Reading a minibinder interface on an HTH cro/C1-type protein

The surface this binder covers on its target, an HTH cro/C1-type domain-containing protein, is mostly helical, with nonpolar side chains set among charged ones and a few loops running alongside. The binder has 66 residues in three helices. All structures and binding outcomes here come from computation, not experiment.

Target sequence: MSKLYERVREARSFTKLTQEALAGELGVTRSAVAQWEMAEGTAPSVENLIGLAKRSGMAFEYLATGRGERTFGPPVSAIAEEPAQYRRLDDQQRVLLSRFDTLAPRQRSGLLDLLLAETKTRRRR

Starting binder: MTKKEKIEDIIAIMQLIAADPKLINELAPIIAEMLSKMSDEEVEKIWQKADKILKERAKRFLKEDQ

Folding the sequences together gives this model.
């Protein structure tokens, strides 16, 4: 299993950023990023790991623990930036959006909450 | 954060924590449209909830070093 400092370096390579550039984006010093990438260096904070995962597209569970898939298929940010993600909704999606507009604010929030919920059925026991 | 930035962050968080990230990827255009139709206050509340879930899950992963 890879070490945290190795996974941090791998995540930065996904960003294509230098240590200095990544440090600037995360609001830390370049020396802090260098320390994260050293076997005897300091570990990033939770907030820095989250920021790195968001910026790199590396799965947070993999970055933090070395377990699970490294990434989740094609980079979603790249898909989200391309017009293709908004160019075509099928008929069912259009109906869903139309119905969403008729929901009360509480119902809209409740529907979106379901997408945020962590499910225990991920591993049946 | 602007409303747009919160919407983008909510989707990024869902992708990071979802049991089925591929489903989130497929629903991303719909999720973005739904959030854009909501008020700034509603989006802020959803963003705060998503951010809290992500941070709690991240801390749990770091403690469970299995």
């Amino acid at each position: 299993m890879s070490k945290l400092y190795e996974r941090v370096r791998e995540a930065r390579s996904f960003t294509k950023l230098t240590q200095e550039a990544l440090a600037g984006e995360l609001g830390v010093t370049r020396s802090a990023v260098a320390q994260w990438e050293m076997a005897e260096g300091t570990a990033p904070s939770v907030e820095n790991l989250i920021g790195l995962a968001k910026r790199s597209g590396m799965a947070f569970e993999y970055l933090a623990t070395g377990r699970g898939e490294r990434t989740f298929g094609p980079p979603v940010s790249a898909i989200a930036e391309e017009p293709a993600q908004y160019r075509r909704l099928d008929d069912q999606q259009r109906v869903l959006l139309s119905r969403f507009d008729t929901l009360a604010p509480r119902q809209r929030s409740g529907l979106l909450d379901l997408l945020l919920a962590e499910t225990k059925t991920r591993r049946r026991r | 954060m602007t409303k747009k930035e919160k919407i983008e962050d909510i989707i990024a968080i869902m992708q990071l924590i979802a049991a089925d990230p591929k489903l989130i990827n497929e629903l991303a255009p719909i999720i973005a449209e739904m959030l854009s139709k909501m008020s700034d206050e509603e989006v802020e509340k959803i963003w705060q909830k998503a951010d809290k879930i992500l941070k709690e899950r991240a801390k749990r992963f770091l403690k469970e070093d299995q």

Each round makes substitutions in the parent sequence, meaning the best binder so far, and is judged against it.

Round 1 changes I to L at position 11, E to T at 26 and I to Y at 53. Together these are predicted to improve binding, and the variant becomes the parent sequence. The starting binder cannot be placed reliably on the target. Now L11, in helix 1, rests on target V76, Y53 in helix 3 lies against target L116, and T26 in helix 2 grazes target Q93. The nonpolar contacts may anchor the binder, though no one substitution can take the credit.

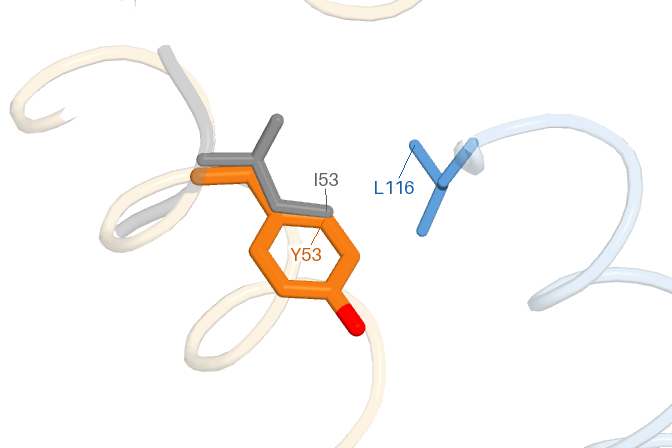
I to Y at position 53 beside target L116, with the old side chain gray, the new one orange and target residues blue. Throughout, dashed lines are the polar contacts of just the one model drawn; some don't hold up in repeat predictions, and the text doesn't count them.

Round 2 tries L to A at position 54 and R to K at 60, both in helix 3. Predicted binding is about the same, so neither is kept. Alanine gives up most of leucine's contact with target I50, perhaps offset by binder I17 reaching target L116. Neither residue at 60 engages the target consistently.

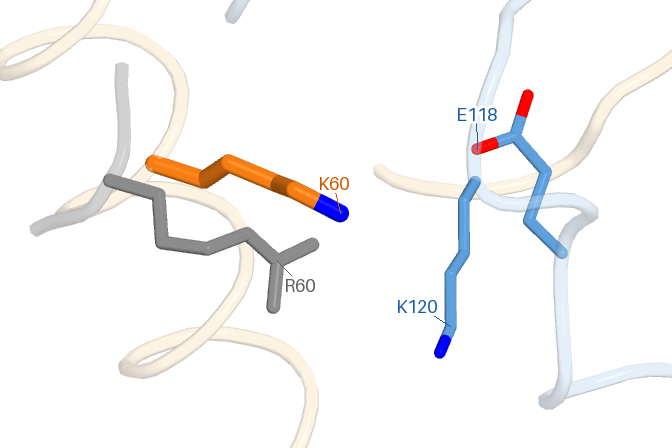
R to K at position 60, with target E118 and K120.

Round 3 substitutes L to H at position 62 and D to Y at 65, in the binder's tail. Predicted binding hardly moves, and the parent sequence stays. Histidine sits on target V46 as leucine does. Tyrosine trades aspartate's contact with target T65 and salt bridge to target R67 for packing on target A64.

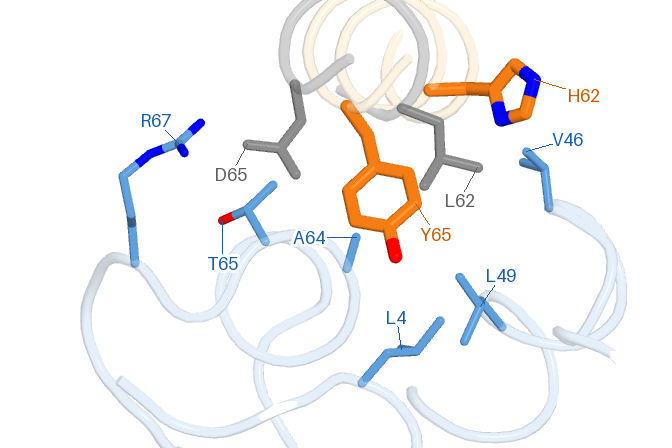
D to Y at 65 and L to H at 62, near target V46, A64, T65 and R67.

Round 4 combines K to H at position 4, I to R at 13 and L to W at 62. The set is predicted to impair binding and is dropped. No reliable bound arrangement remains. In the parent sequence, K4 pairs with target E81, I13 brushes target K54 and L62 touches target V46. A lost salt bridge, a positive charge beside K54 or an oversized ring could each be responsible.

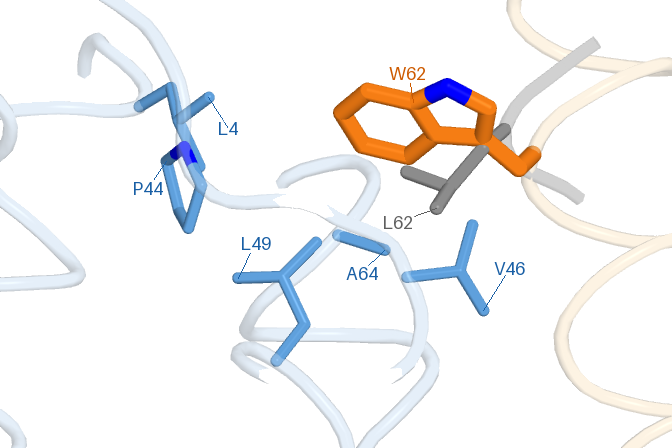
L to W at position 62, with target V46, L49 and A64.

Round 5 brings A to Q at position 32 and K to I at 55. Predicted binding is essentially unchanged, and both are discarded. Before and after, these positions only skim target A80 and I50 respectively, so probably little depends on them.

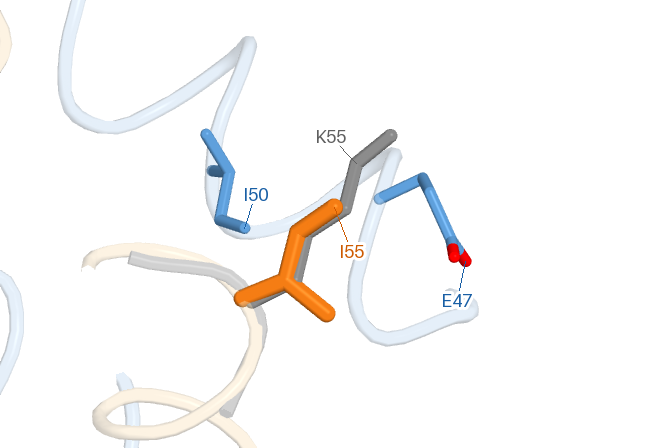
K to I at position 55, next to target E47 and I50.

Round 6 changes M to K at position 34 and R to Y at 57. The pair leaves predicted binding about level and is not adopted. Methionine, in helix 2, lies against target L96, L97 and F100. Lysine keeps F100 and forms a salt bridge with target D101, while nearby binder contacts with target L97 and L115 vanish. Tyrosine reaches target F60, where arginine has no lasting partner. Gains and losses may cancel.

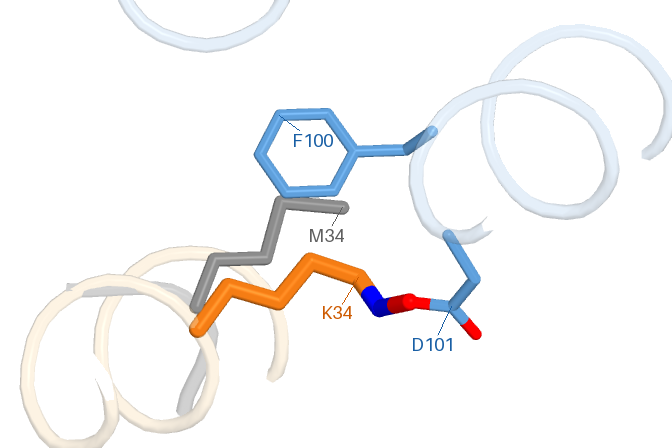
M to K at position 34 by target F100 and D101, with the old binder overlaid on the new pose.

Round 7 tries Q to R at position 15 and L to I at 54. Predicted binding is stronger, making this the parent sequence. Arginine keeps glutamine's contact with target V76 and adds a hydrogen bond to the backbone of target P74. Its long donor side chain seems suited to a loop with available carbonyls. Isoleucine covers target I50 as leucine does, and the two effects are not separated.

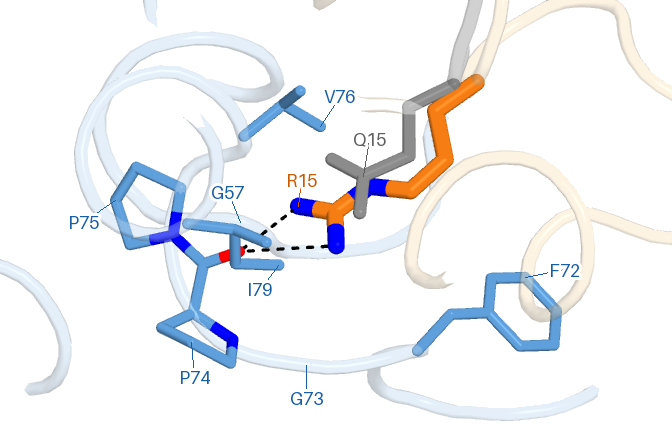
Q to R at position 15, with target F72, P74 and V76.

Round 8 substitutes P to E at position 21 and M to N at 34. This is predicted to impair binding severely and is rejected. The binder loses its dependable placement. Proline rests on target F72 and methionine on target L97 and F100, and both polar replacements look ill suited to such partners. Lysine is tolerated at 34 in round 6, so side-chain length may matter there too.

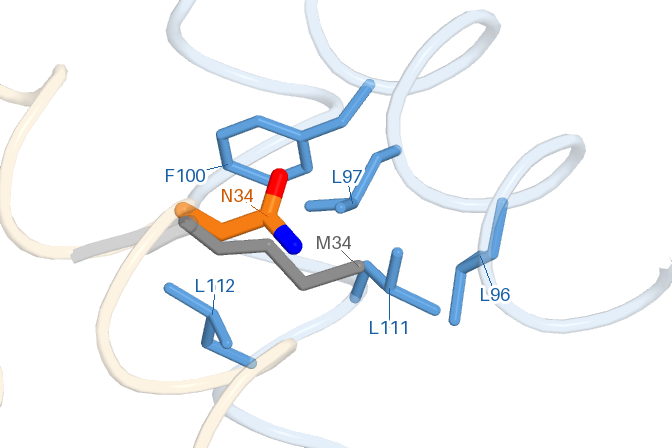
M to N at position 34 near target L97 and F100, with the variant overlaid on the earlier pose.

Round 9 makes M to W at position 14, K to R at 37 and A to V at 50. Predicted binding stays much the same, so none carries forward. Tryptophan retains the contact with target L116, and arginine preserves the salt bridge to target D101 while adding packing on target L97. Valine loses alanine's contact with L116, and binder E42 picks up a salt bridge to target R108.

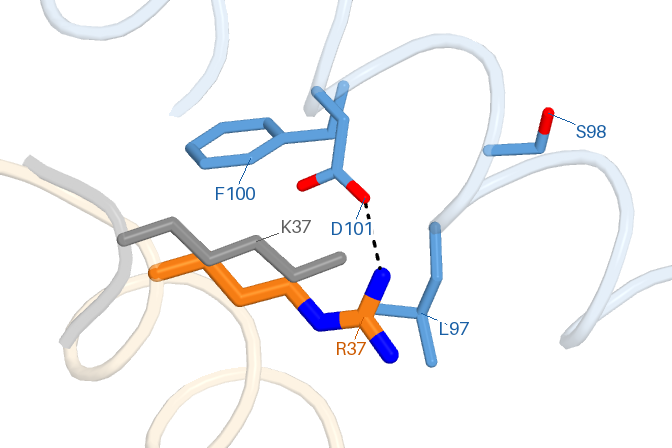
K to R at position 37, with target L97 and D101.

Round 10 changes I to D at position 13 and R to Y at 15. Predicted binding is weaker, and the parent sequence stands. Aspartate replaces packing on target K54 with a salt bridge. Tyrosine lies on target F72 and V76 but lacks arginine's hydrogen bond to the P74 backbone. That loss may contribute, as may the cost of pulling aspartate out of water.

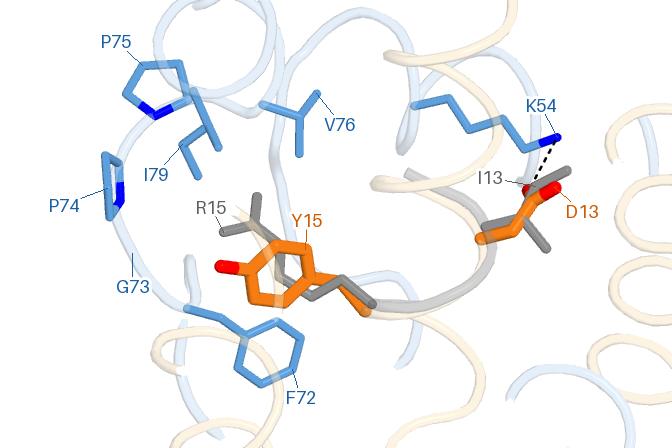
R to Y at 15 and I to D at 13, with target K54, F72, P74 and V76.

Round 11 tries A to G at position 19 and K to Y at 49. These are predicted to impair binding and are set aside. Glycine loses a faint loop contact with target T119. Tyrosine cannot reproduce lysine's salt bridge to target D113, and binder K37 also loses its bridge to target D101. The missing charge pairs are a plausible cause.

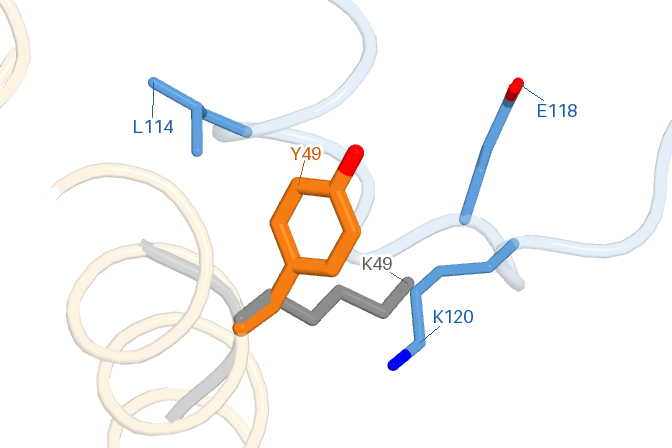
K to Y at position 49 with target L114, E118 and K120, the old binder overlaid on the new pose.

Round 12 combines L to M at position 11, A to I at 32 and I to Y at 46. Predicted binding weakens, so all are dropped. Methionine still meets target V76, while position 32 loses its light touch on target A80. Tyrosine leaves target L112 for S109 and D113, hydrogen bonding to the S109 backbone. Binder K4 also parts from target E81. With gains mixed among losses, the contacts identify no single cause.

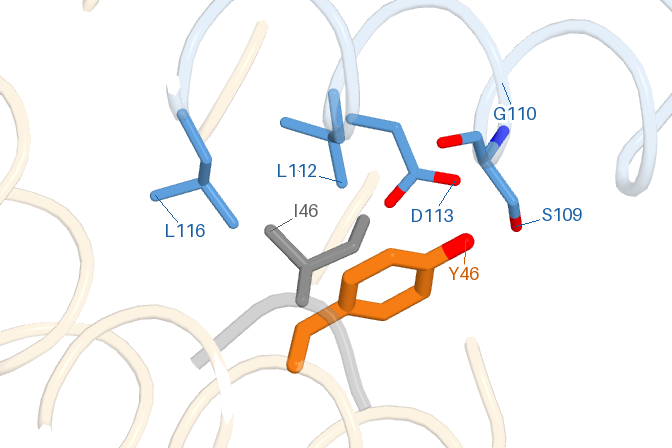
I to Y at position 46, with target S109, L112 and D113.

Round 13 substitutes R to Q at position 15 and I to H at 31. Predicted binding is far weaker, and the variant is rejected. It cannot be positioned with any certainty. The parent sequence relies on these residues for the hydrogen bond to target P74 and packing on target L115. Since an earlier parent docks with Q15, the polar histidine is suspect, though untested alone.

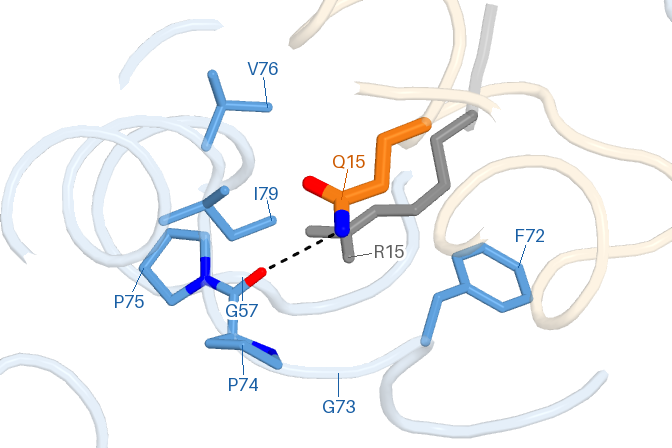
R to Q at position 15, with target F72, P74 and V76.

Round 14 changes R to W at position 57. This is predicted to improve binding and becomes the parent sequence. Arginine here sits near the like charge of target R122. Tryptophan removes that pairing and packs on target F60, probably outweighing binder K59's lost contact with target V46. Tyrosine also reaches F60 in round 6 without a net gain, but in a different parent and alongside another substitution.

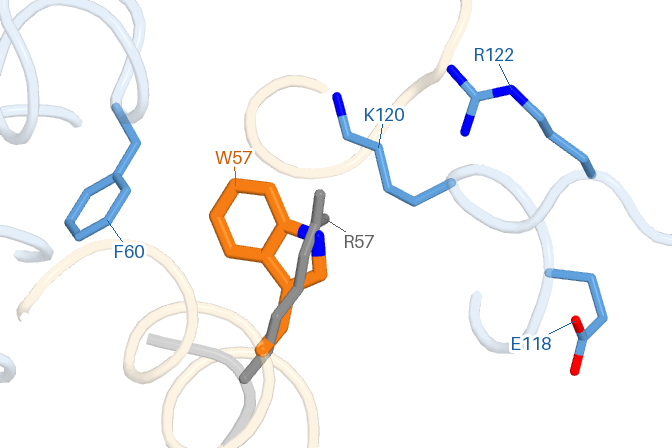
R to W at position 57, with target F60 and R122.

Round 15 tries E to M at position 8, E to M at 42 and I to W at 46. Predicted binding is about equal, and the parent sequence is retained. M8 keeps target S77, adds A80 and removes a like charge near target E81. Position 42 shifts its glancing contact from target P105 to S109. W46 spreads over target L112, D113 and L116, where isoleucine now makes no consistent contact. The contacts do not explain why this brings no gain.

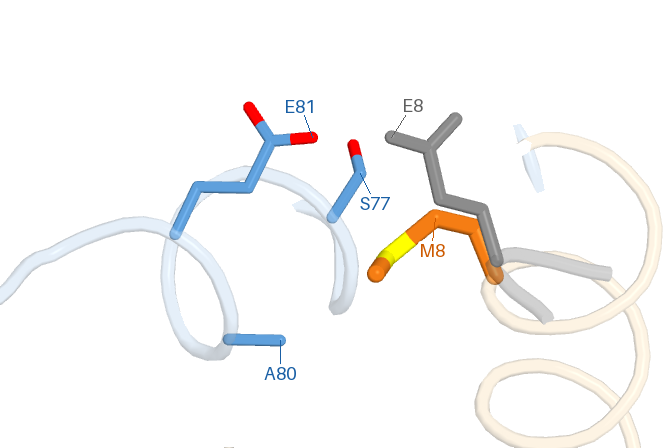
E to M at position 8, with target S77, A80 and E81.

Round 16 substitutes I to Y at position 30, in helix 2. Predicted binding shows no real change, so it is not kept. The ring holds on to target L89 and L97 and swaps Q93 for A84, apparently an even exchange.

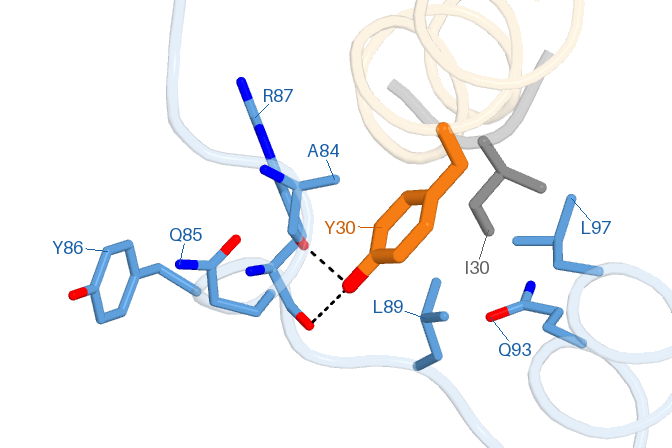
I to Y at position 30, with target A84, L89, Q93 and L97.

Round 17 pairs I to T at position 17 with I to Y at 30. Predicted binding is stronger, and both are kept. Threonine retreats to a light touch on target L116, while Y30 lies on target R87 and L97. Binder R15 and Y53 gain hydrogen bonds to the backbones of target F72 and L116, and binder L16 meets target K54. Because Y30 alone is neutral, T17 makes the difference, at least in its company, perhaps by letting its neighbors settle closer.

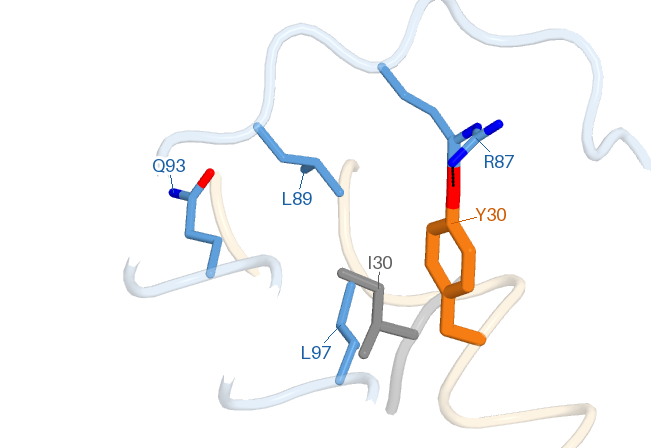
I to Y at position 30, with target R87, L89, Q93 and L97.

That variant is the best overall, with a confidently modelled interface and far stronger predicted binding than the start.

Final binder: MTKKEKIEDILAIMRLTAADPKLINTLAPYIAEMLSKMSDEEVEKIWQKADKYIKEWAKRFLKEDQ

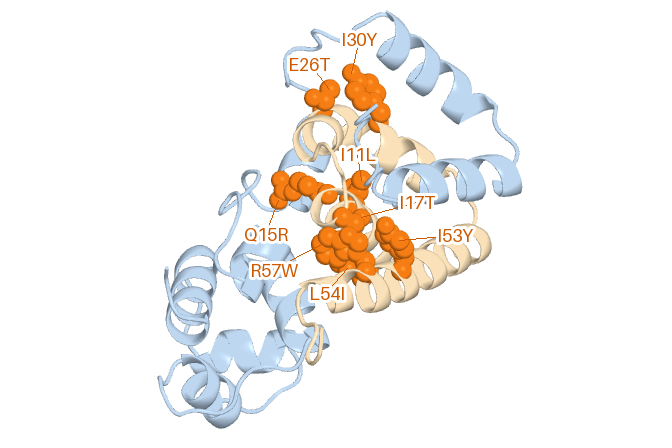
The final complex, target pale blue and binder pale orange, with side chains that differ from the start as orange spheres.

The predictions favor nonpolar contacts from all three helices. Binder L11 covers target V76, P21 meets target F72, M34 meets target F100, and I54 covers target I50. Around target L116 sit binder M14, A50 and Y53, with the smaller threonine preferred at 17 alongside Y30. The clearest single gain is tryptophan at 57, against target F60.

They also favor well-placed polar groups: arginine at 15 and tyrosine at 53 for hydrogen bonds to the target backbone, and lysines at 4 and 49 opposite target E81 and D113.

What they suggest avoiding is a positive charge near target R122 and, less certainly because those substitutions come in groups, polar replacements at binder positions 21 and 31, a short polar residue at 34, charge at 13, and losing R15 or K49. Extra bulk or a new salt bridge does not by itself ensure stronger predicted binding.